The binder covers a surface made of helices and an extended, proline-rich tail, with arginines and lysines lying among nonpolar side chains. This surface belongs to an Aureimonas transcriptional regulator with an XRE-family helix-turn-helix domain, and the binder is a nanobody.

Target sequence, possibly just one domain of the protein: MTQPDPTDVHVGRIIRARRMAKGLTLGQLAHGIGVSHQQVHEYEKGANRVSASTLYRMAGVLGITPDAFFHDLSTPMPPPAPPVESRPG

Starting nanobody: QVQLVESGGGSVQAGGSLRLSCAASGQTSSIYVRGWFRQAPGKEREGVAALFPGTKSTYYADSVKGRFTVSLDNAKNTVYLQMNSLKPEDTALYYCAAIAYVEGDDDYDDLKIYWGQGTQVTVSA

Folding the sequences together gives this model.
Amino acid sequence: MTQPDPTDVHVGRIIRARRMAKGLTLGQLAHGIGVSHQQVHEYEKGANRVSASTLYRMAGVLGITPDAFFHDLSTPMPPPAPPVESRPG
Amino acid sequence: QVQLVESGGGSVQAGGSLRLSCAASGQTSSIYVRGWFRQAPGKEREGVAALFPGTKSTYYADSVKGRFTVSLDNAKNTVYLQMNSLKPEDTALYYCAAIAYVEGDDDYDDLKIYWGQGTQVTVSA
């Protein structure tokens, strides 16, 4: 089963949210990190994993430190013990 | 779907203050960013301030740092923009925005930006 890793999906969503909040286009971010427009699109969807070096360059363009990509934008899921009950969501 | 309703715009003299409000309704648990943008006549819309509810981090444009403050009242699902020491250059149509996750679509755009209708802020010299 080839599903996107939830961490990659999360990182991609953070990249996109930060880019959009600053008013940057895909092309502007792509140019700033030296990749194609399509590669940024794939990173933002979690469809392509982002190397550590690319995350470092992205952090620079977005004006954040790299740890921000792993911070929770909301409080989604505690890692250890999912609820077993009724309507998980 | 997220609906946004702005209020609080108006006219003030330079040095004055205004507080803008933006109430959100609908699927607000999926909101990643609550932000403010502005557009002056003949200029491009620019980001002014944003709040990231999950991390509580904020962003401010350089032109407003130290004068504007964004805050969130979770109980009312309302974000505020406190604008102090207003200058004529702050005159613009101000829009609140929310960037939210939209589940179930397989295409590129699983984050959607929602806009309010805008509220005018006019600062007289």

All structures here are computed, so every effect on binding is a prediction and not a measurement. Residues are numbered sequentially along each chain, without an antibody numbering scheme. Each variant is built on and compared with the template, the best design up to that point. The first template is the starting nanobody, which has no reliable placement on the target.

## Variant 1: position 109

Swapping aspartate 109 to isoleucine in CDR3 is expected to give a weaker binder. The swap trades a negative charge for a branched hydrocarbon, but neither design settles on the target, so there are no contacts to explain the result. The template stays.

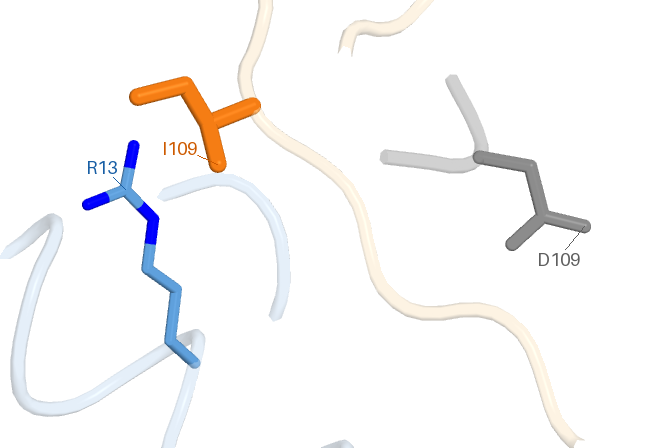
Aspartate 109 to isoleucine near target Arg13, with the old binder laid onto the new pose; in close-ups the old side chain is gray, the new one orange and target residues blue. In every panel, a dashed line is a polar contact in that particular model; only those that persist from model to model count as bonds in the text.

## Variant 2: position 55

With threonine 55 to glutamate in CDR2, the nanobody is expected to be a stronger binder. It now takes a defined position, with Glu55 just brushing target His71 and Asp72. An acid may suit this arginine-rich surface, though such light contacts do not account for the gain. This variant becomes the template.

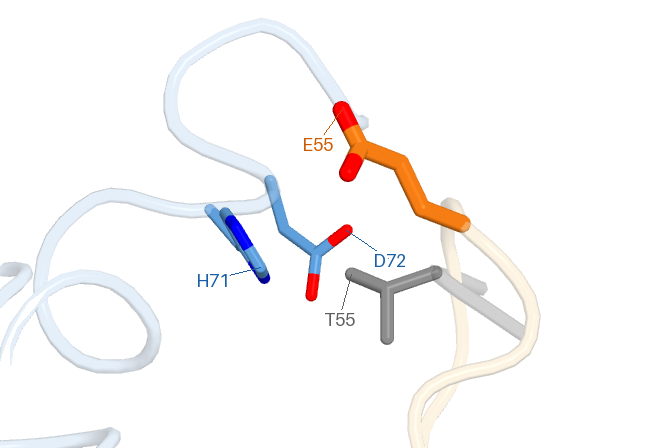
Threonine 55 to glutamate near target His71 and Asp72, with the old binder laid onto the new pose.

## Variant 3: position 52

Changing phenylalanine 52 to isoleucine in CDR2 is expected to make a much weaker binder. In the template, the ring rests against target Arg18 and Ala21; the variant cannot be placed reliably. A flat aromatic face can lie along an arginine side chain, which the smaller, branched isoleucine probably does less well. Phe52 stays.

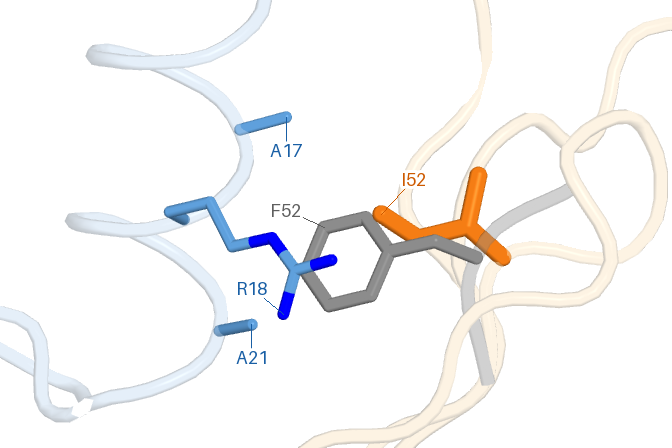
Phenylalanine 52 to isoleucine on the earlier design's pose, with target Ala17, Arg18 and Ala21.

## Variant 4: position 54

The CDR2 swap of glycine 54 to arginine leaves expected binding about the same. Glycine only grazes target Asp72, whereas arginine reaches the tail, hydrogen bonding to the backbone of Thr75 and Pro76 and leaning on Pro78. The cost of immobilizing a long side chain may offset these contacts. The template is unchanged.

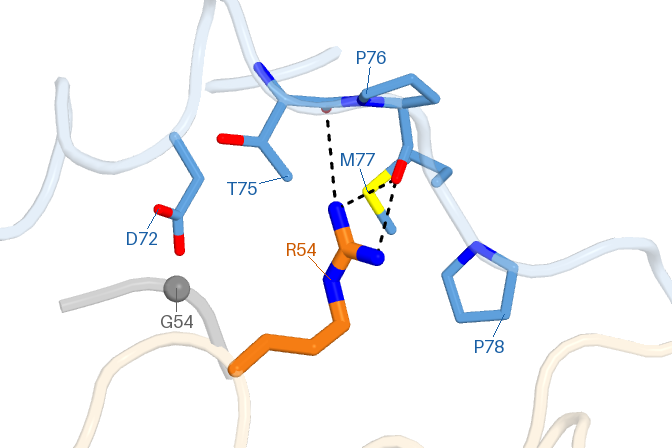
Glycine 54 to arginine, with target Asp72, Thr75, Pro76, Met77 and Pro78.

## Variant 5: positions 57, 101 and 110

Together, serine 57 to arginine, tyrosine 101 to isoleucine and aspartate 110 to threonine are expected to yield a weaker binder. In the template, CDR2's Ser57 hydrogen bonds to target Arg18. In CDR3, Tyr101 lies against target Met77, Pro78 and Pro80 and forms a main-chain hydrogen bond with Ala81, while Asp110 makes salt bridges with Arg13 and Arg16.

The variant has no dependable placement and is dropped. Adding a positive charge near Arg18 and removing an acid beside the other arginines could both hurt, but no single swap can be blamed.

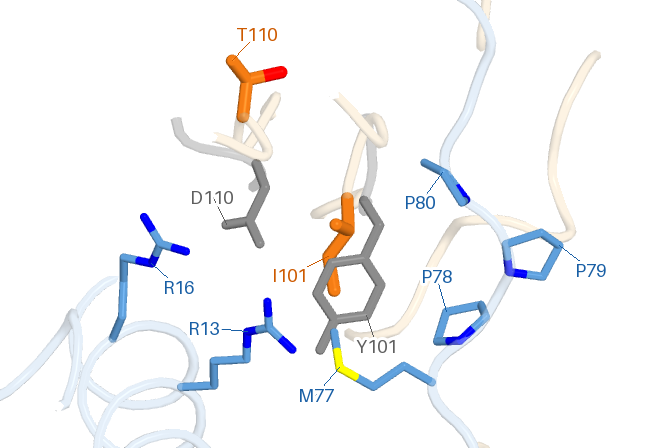
Tyrosine 101 to isoleucine and aspartate 110 to threonine on the earlier design's pose, with target Arg13, Arg16 and Met77 through Pro80.

## Variant 6: position 53

Taking proline 53 to arginine in CDR2 makes no appreciable difference to expected binding. Proline has no consistent target contact, and arginine gains one with Pro78. Meanwhile, binder Tyr108 loses its hydrogen bonds to target Arg16 and Arg19 and its contact with Leu26. The gain and losses may cancel, and Pro53 remains.

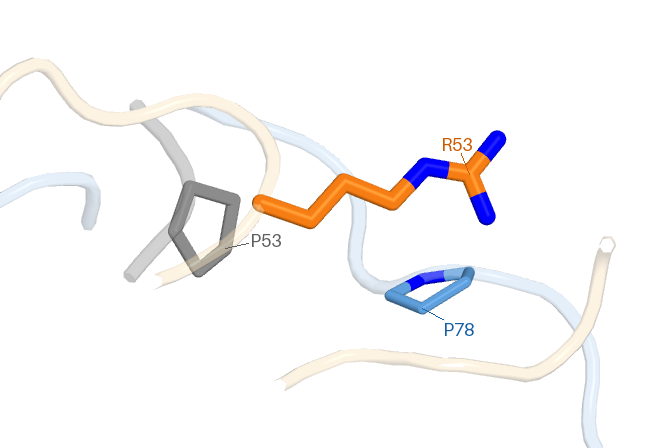
Proline 53 to arginine, with target Pro78.

## Variant 7: position 107

A variant carrying aspartate 107 to glycine in CDR3 is expected to bind about as well as the template. The aspartate's faint contact with target Lys45 disappears, and binder Tyr108 lets go of target Arg16 and Arg19, while binder Asp109 gains a salt bridge with Arg13. The loop appears to exchange contacts without net benefit, and the swap is not kept.

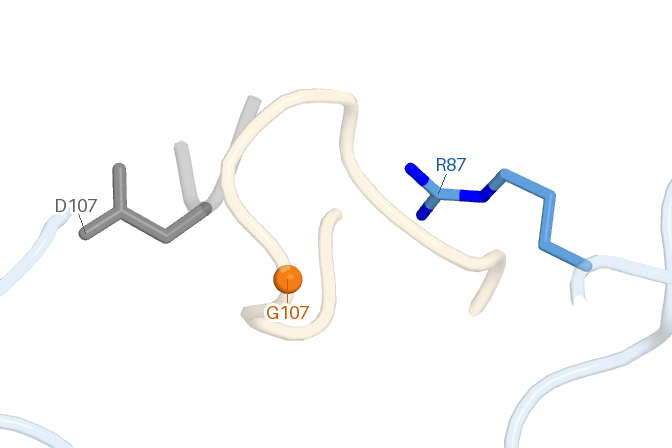
Aspartate 107 to glycine near target Arg87, with the old binder laid onto the new pose.

## Variant 8: positions 107, 108 and 111

Combining aspartate 107 to glutamate, tyrosine 108 to asparagine and leucine 111 to isoleucine, all in CDR3, is expected to produce a much weaker binder. Asp107 only skims target Lys45 in the template, but Tyr108 rests against Arg16, Leu26, His41, Glu44 and Lys45, with hydrogen bonds to Arg16, Arg19 and Glu44. Leu111 sits on target Arg16 and Met20.

The variant finds no settled position and is discarded. Losing the ring or reshaping the leucine could each be responsible.

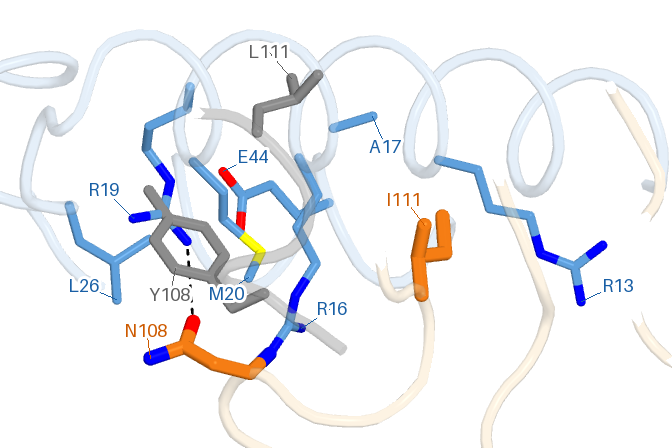
Tyrosine 108 to asparagine and leucine 111 to isoleucine, with target residues including Arg16, Arg19, Met20, Leu26 and Glu44.

## Variant 9: position 52

The swap of phenylalanine 52 to leucine is expected to make a far weaker binder. The ring's contacts with target Arg18 and Ala21 give way to an uncertain placement. Since leucine fares as poorly as isoleucine, hydrophobicity alone seems insufficient here, and the ring's size or flatness probably matters. The template keeps Phe52.

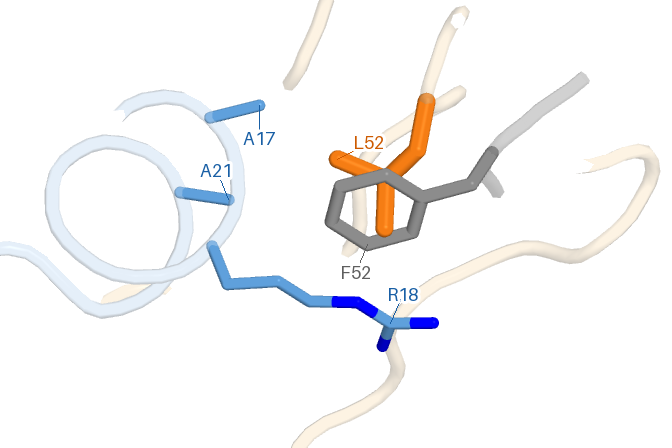
Phenylalanine 52 to leucine, with target Ala17, Arg18 and Ala21.

## Variant 10: position 54

Expected binding is essentially unchanged by glycine 54 to asparagine. Like glycine, asparagine only brushes target Asp72. Binder Tyr108 again loses contacts with target Arg16, Arg19 and Leu26, this time with no new contact to compensate, which suggests that they contribute little. The swap is set aside.

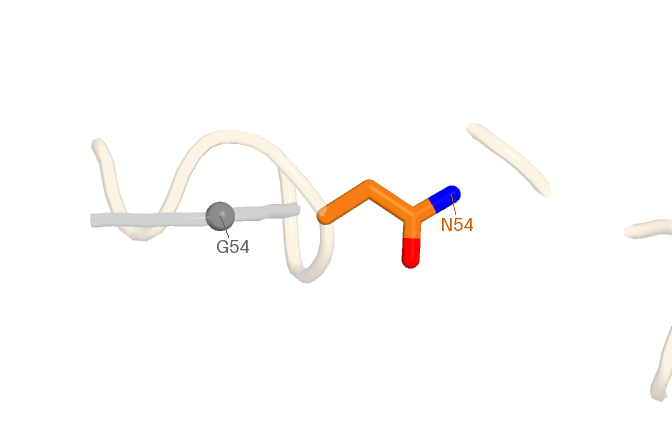
Glycine 54 to asparagine, with the old binder laid onto the new pose and no target residue close enough to draw.

## Variant 11: position 109

On the template containing Glu55, aspartate 109 to isoleucine is expected to give a stronger binder. Aspartate has only a glancing contact with target Arg16, while isoleucine nestles against Met77 and Pro80. This nonpolar contact with the tail plausibly outweighs binder Tyr108's loss of Arg16 and Arg19.

The same swap was unfavorable in the starting design, so its benefit may depend on the nanobody already having a defined position. This is the new template.

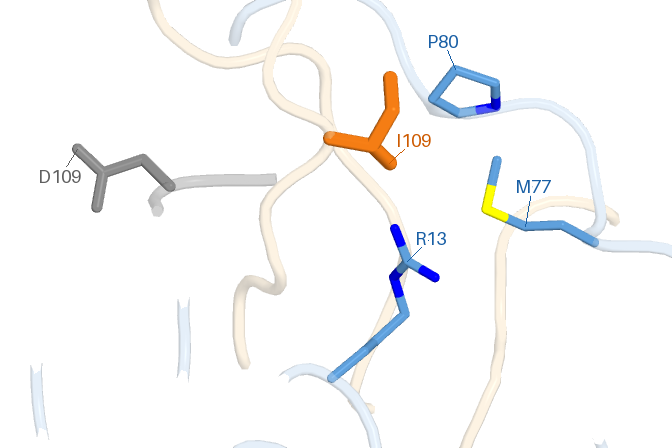
Aspartate 109 to isoleucine, with target Arg13, Met77 and Pro80 and the old binder laid onto the new pose.

## Variant 12: position 111

Shortening leucine 111 to valine is expected to leave a much weaker binder. Leucine fits against target Arg13, Arg16, Ala17 and Met20, a helical patch where the arginines' hydrocarbon stems can serve as nonpolar surface. With valine, no reliable complex emerges.

Valine is shorter and branches next to the backbone, so it probably cannot fill the same space. Isoleucine shares that branching, which may have contributed in variant 8. Leu111 is retained.

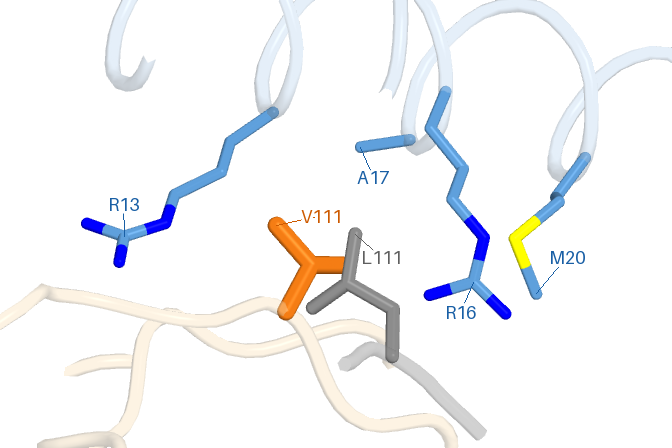
Leucine 111 to valine, with target Arg13, Arg16, Ala17 and Met20.

## Variant 13: position 52

With phenylalanine 52 to glutamine, a much weaker binder is expected. The ring in this template contacts target Ala17, Arg18 and Ala21, and the variant lacks a trustworthy placement. A flexible, polar amide seems no better than an aliphatic group at covering this patch. The template stands.

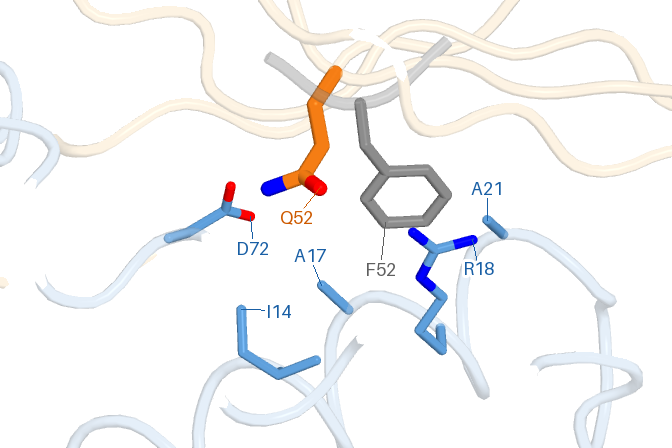
Phenylalanine 52 to glutamine on the earlier design's pose, with target Ile14, Ala17, Arg18, Ala21 and Asp72.

## Variant 14: positions 52, 103 and 108

The set of phenylalanine 52 to proline, glutamate 103 to arginine and tyrosine 108 to phenylalanine is expected to be a far weaker binder. In the template, Phe52 covers target Ala17, Arg18 and Ala21, and Tyr108 touches Lys45. CDR3's Glu103 lies along target Pro80 and Pro83, with a main-chain hydrogen bond to Ala81.

The variant cannot be positioned with confidence and is dropped. Given the earlier swaps, losing Phe52 could be explanation enough, so little can be learned about the other two.

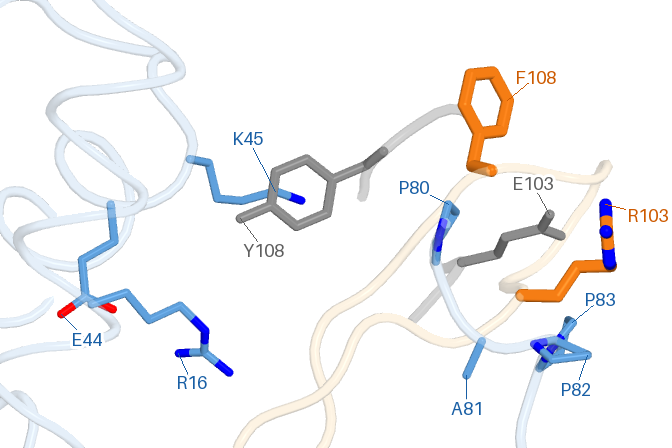
Tyrosine 108 to phenylalanine and glutamate 103 to arginine on the earlier design's pose, with target Arg16, Glu44, Lys45 and Pro80 through Pro83.

## Variant 15: position 30

In CDR1, serine 30 to arginine is expected to result in a weaker binder. Serine sits against target Ala81, whereas arginine finds no lasting partner. Binder Gln27 also loses target Pro82, and binder Tyr101 loses Pro78 and its main-chain bond with Ala81.

The bulky side chain seems to disturb the fit along the tail, and a new hydrogen bond from binder Tyr108 to the backbone of target Glu44 does not make up for it. Ser30 stays.

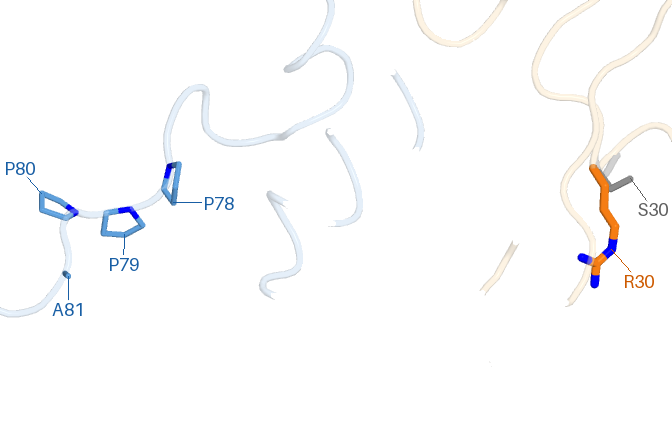
Serine 30 to arginine, with target Pro78, Pro79, Pro80 and Ala81.

## Variant 16: positions 54, 100 and 103

A variant joining glycine 54 to arginine, alanine 100 to valine and glutamate 103 to proline is expected to be a stronger binder. Arg54 trades glycine's light touch on target Asp72 for contact with Pro78 and a hydrogen bond to the Pro76 backbone. In CDR3, Val100 just reaches target Ala81, where alanine had no regular contact. Pro103 gives up glutamate's main-chain bond with Ala81, as it must if that bond used the amide hydrogen, but lies against Pro80, Pro82 and Pro83.

Elsewhere, binder Ser30 gains hydrogen bonds to the backbone of target Pro79 and Ala81, and the Leu111 backbone gains one to Arg16, while Phe52 loses Ala17 and Ala21. A closer fit to the tail may explain the gain. Arg54 alone was neutral on an earlier template, and no one swap can take the credit. All three enter the template.

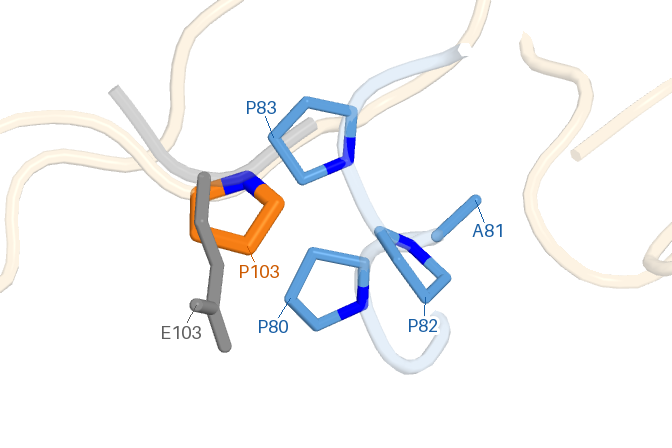
Glutamate 103 to proline, with target Pro80, Ala81, Pro82 and Pro83.

## Variant 17: position 101

Replacing tyrosine 101 with leucine is expected to make a stronger binder. Leucine keeps the contacts with target Met77, Pro78 and Pro80 and the main-chain bond with Ala81, but no longer reaches Arg13. Binder Tyr32 now meets target Arg13 and Met77, and Arg54 bonds to the Thr75 backbone. Binder Pro103 loses Pro80, and Ile109 loses Arg13 and Met77.

The smaller side chain may make room for Tyr32 while still covering the tail. Isoleucine was tried here only alongside other swaps, so the two cannot be compared directly. Leu101 is carried forward.

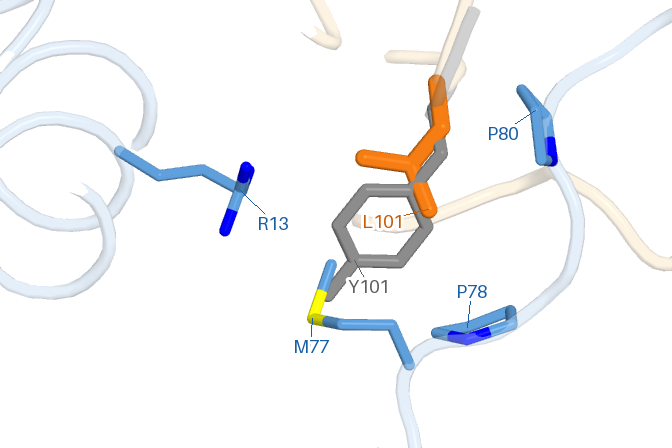
Tyrosine 101 to leucine, with target Arg13, Met77, Pro78 and Pro80.

## Variant 18: positions 52, 57 and 100

Making phenylalanine 52 to tryptophan, serine 57 to glutamate and valine 100 to tryptophan together is expected to give a much weaker binder. In the template, Phe52 lies on target Ala17, Arg18 and Ala21, Ser57 hydrogen bonds to Arg18, and Val100 grazes Ala81.

The variant has no clear position on the target. Every swap adds bulk, so crowding is plausible even though glutamate could complement Arg18, but the cause is not isolated. None is kept.

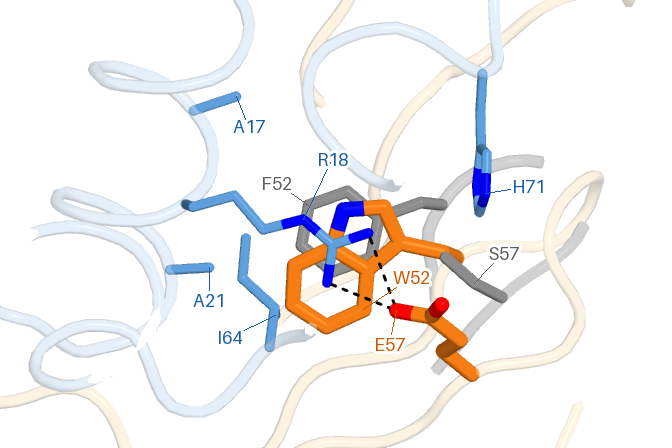
Phenylalanine 52 to tryptophan and serine 57 to glutamate, with target Ala17, Arg18, Ala21, Ile64 and His71.

## Variant 19: positions 32, 59 and 113

With tyrosine 32 to phenylalanine, tyrosine 59 to serine and isoleucine 113 to methionine, the nanobody is expected to be a stronger binder. In CDR1, Phe32 keeps tyrosine's contacts with target Arg13, Ala17 and Met77 and adds Ile14. In CDR2, Ser59 gives up tyrosine's contact with target Lys22 and lightly touches Arg18. CDR3's Met113 rests on target Met20, as isoleucine did.

Removing the hydroxyl at position 32 may let the ring sit better in its largely nonpolar site, though the three effects cannot be separated. All three swaps are adopted.

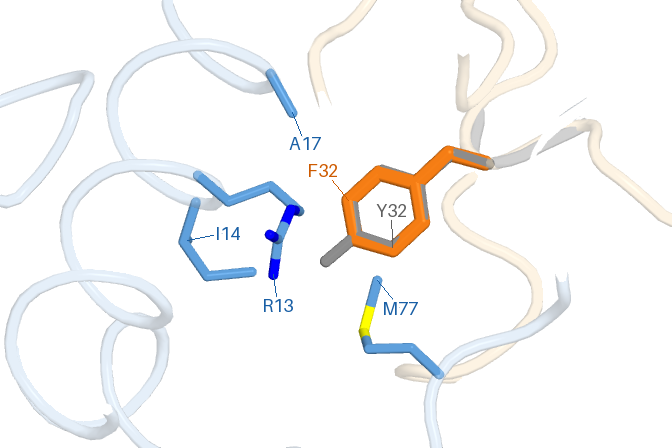
Tyrosine 32 to phenylalanine, with target Arg13, Ile14, Ala17 and Met77.

## What the predictions favor

Variant 19 is the best design overall. It is expected to be a much stronger binder than the starting nanobody, and its interface is modeled with confidence. It carries Phe32, Arg54, Glu55, Ser59, Val100, Leu101, Pro103, Ile109 and Met113.

Its sequence: QVQLVESGGGSVQAGGSLRLSCAASGQTSSIFVRGWFRQAPGKEREGVAALFPREKSTSYADSVKGRFTVSLDNAKNTVYLQMNSLKPEDTALYYCAAIVLVPGDDDYIDLKMYWGQGTQVTVSA

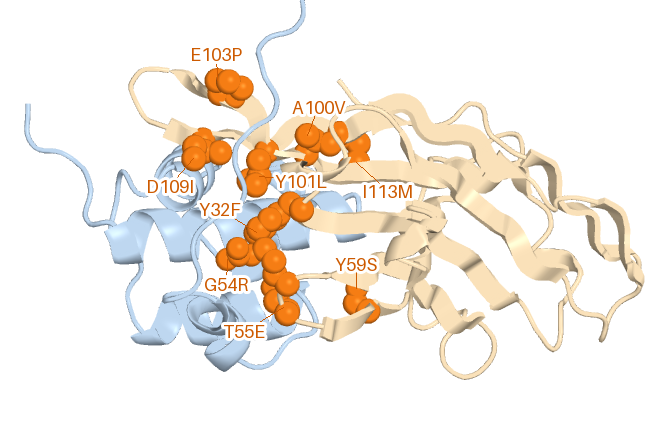
The whole final complex, with the target pale blue, the binder pale orange and side chains that differ from the start as orange spheres.

The predictions favor a binder that holds both the helix running through target Arg13 to Ala21 and the proline-rich tail. On the helix, the clearest preferences are for binder Phe52 against Arg18 and binder Leu111 against Arg13, Arg16, Ala17 and Met20. Binder Ile99, Met113 and framework Phe37 extend the nonpolar cover around target Met20 and Ala21, while Phe32 spans the helix and Met77.

Acidic and small polar groups complement the arginines. Binder Asp110 forms a salt bridge with target Arg16, and Glu55 forms one with Arg18 despite lying near the like-charged Asp72. Binder Ser57 hydrogen bonds to Arg18, and Arg54 pairs with target Asp72 and the Thr75 backbone. Of these, only Glu55 improves predicted binding as a lone swap.

Along the tail, the models favor compact nonpolar side chains and hydrogen bonds to the target's backbone. Binder Leu101, Pro103 and Ile109 cover its methionine and prolines, and Ser30 bonds to Pro79 and Ala81.

The predictions argue against aliphatic or polar replacements for binder Phe52, shortening Leu111, and a bulky, charged residue at position 30. Extra contacts alone, such as those from a lone arginine at position 53 or 54, need not improve predicted binding, and a swap that disappoints before the binder has a defined position can be worth trying again afterward.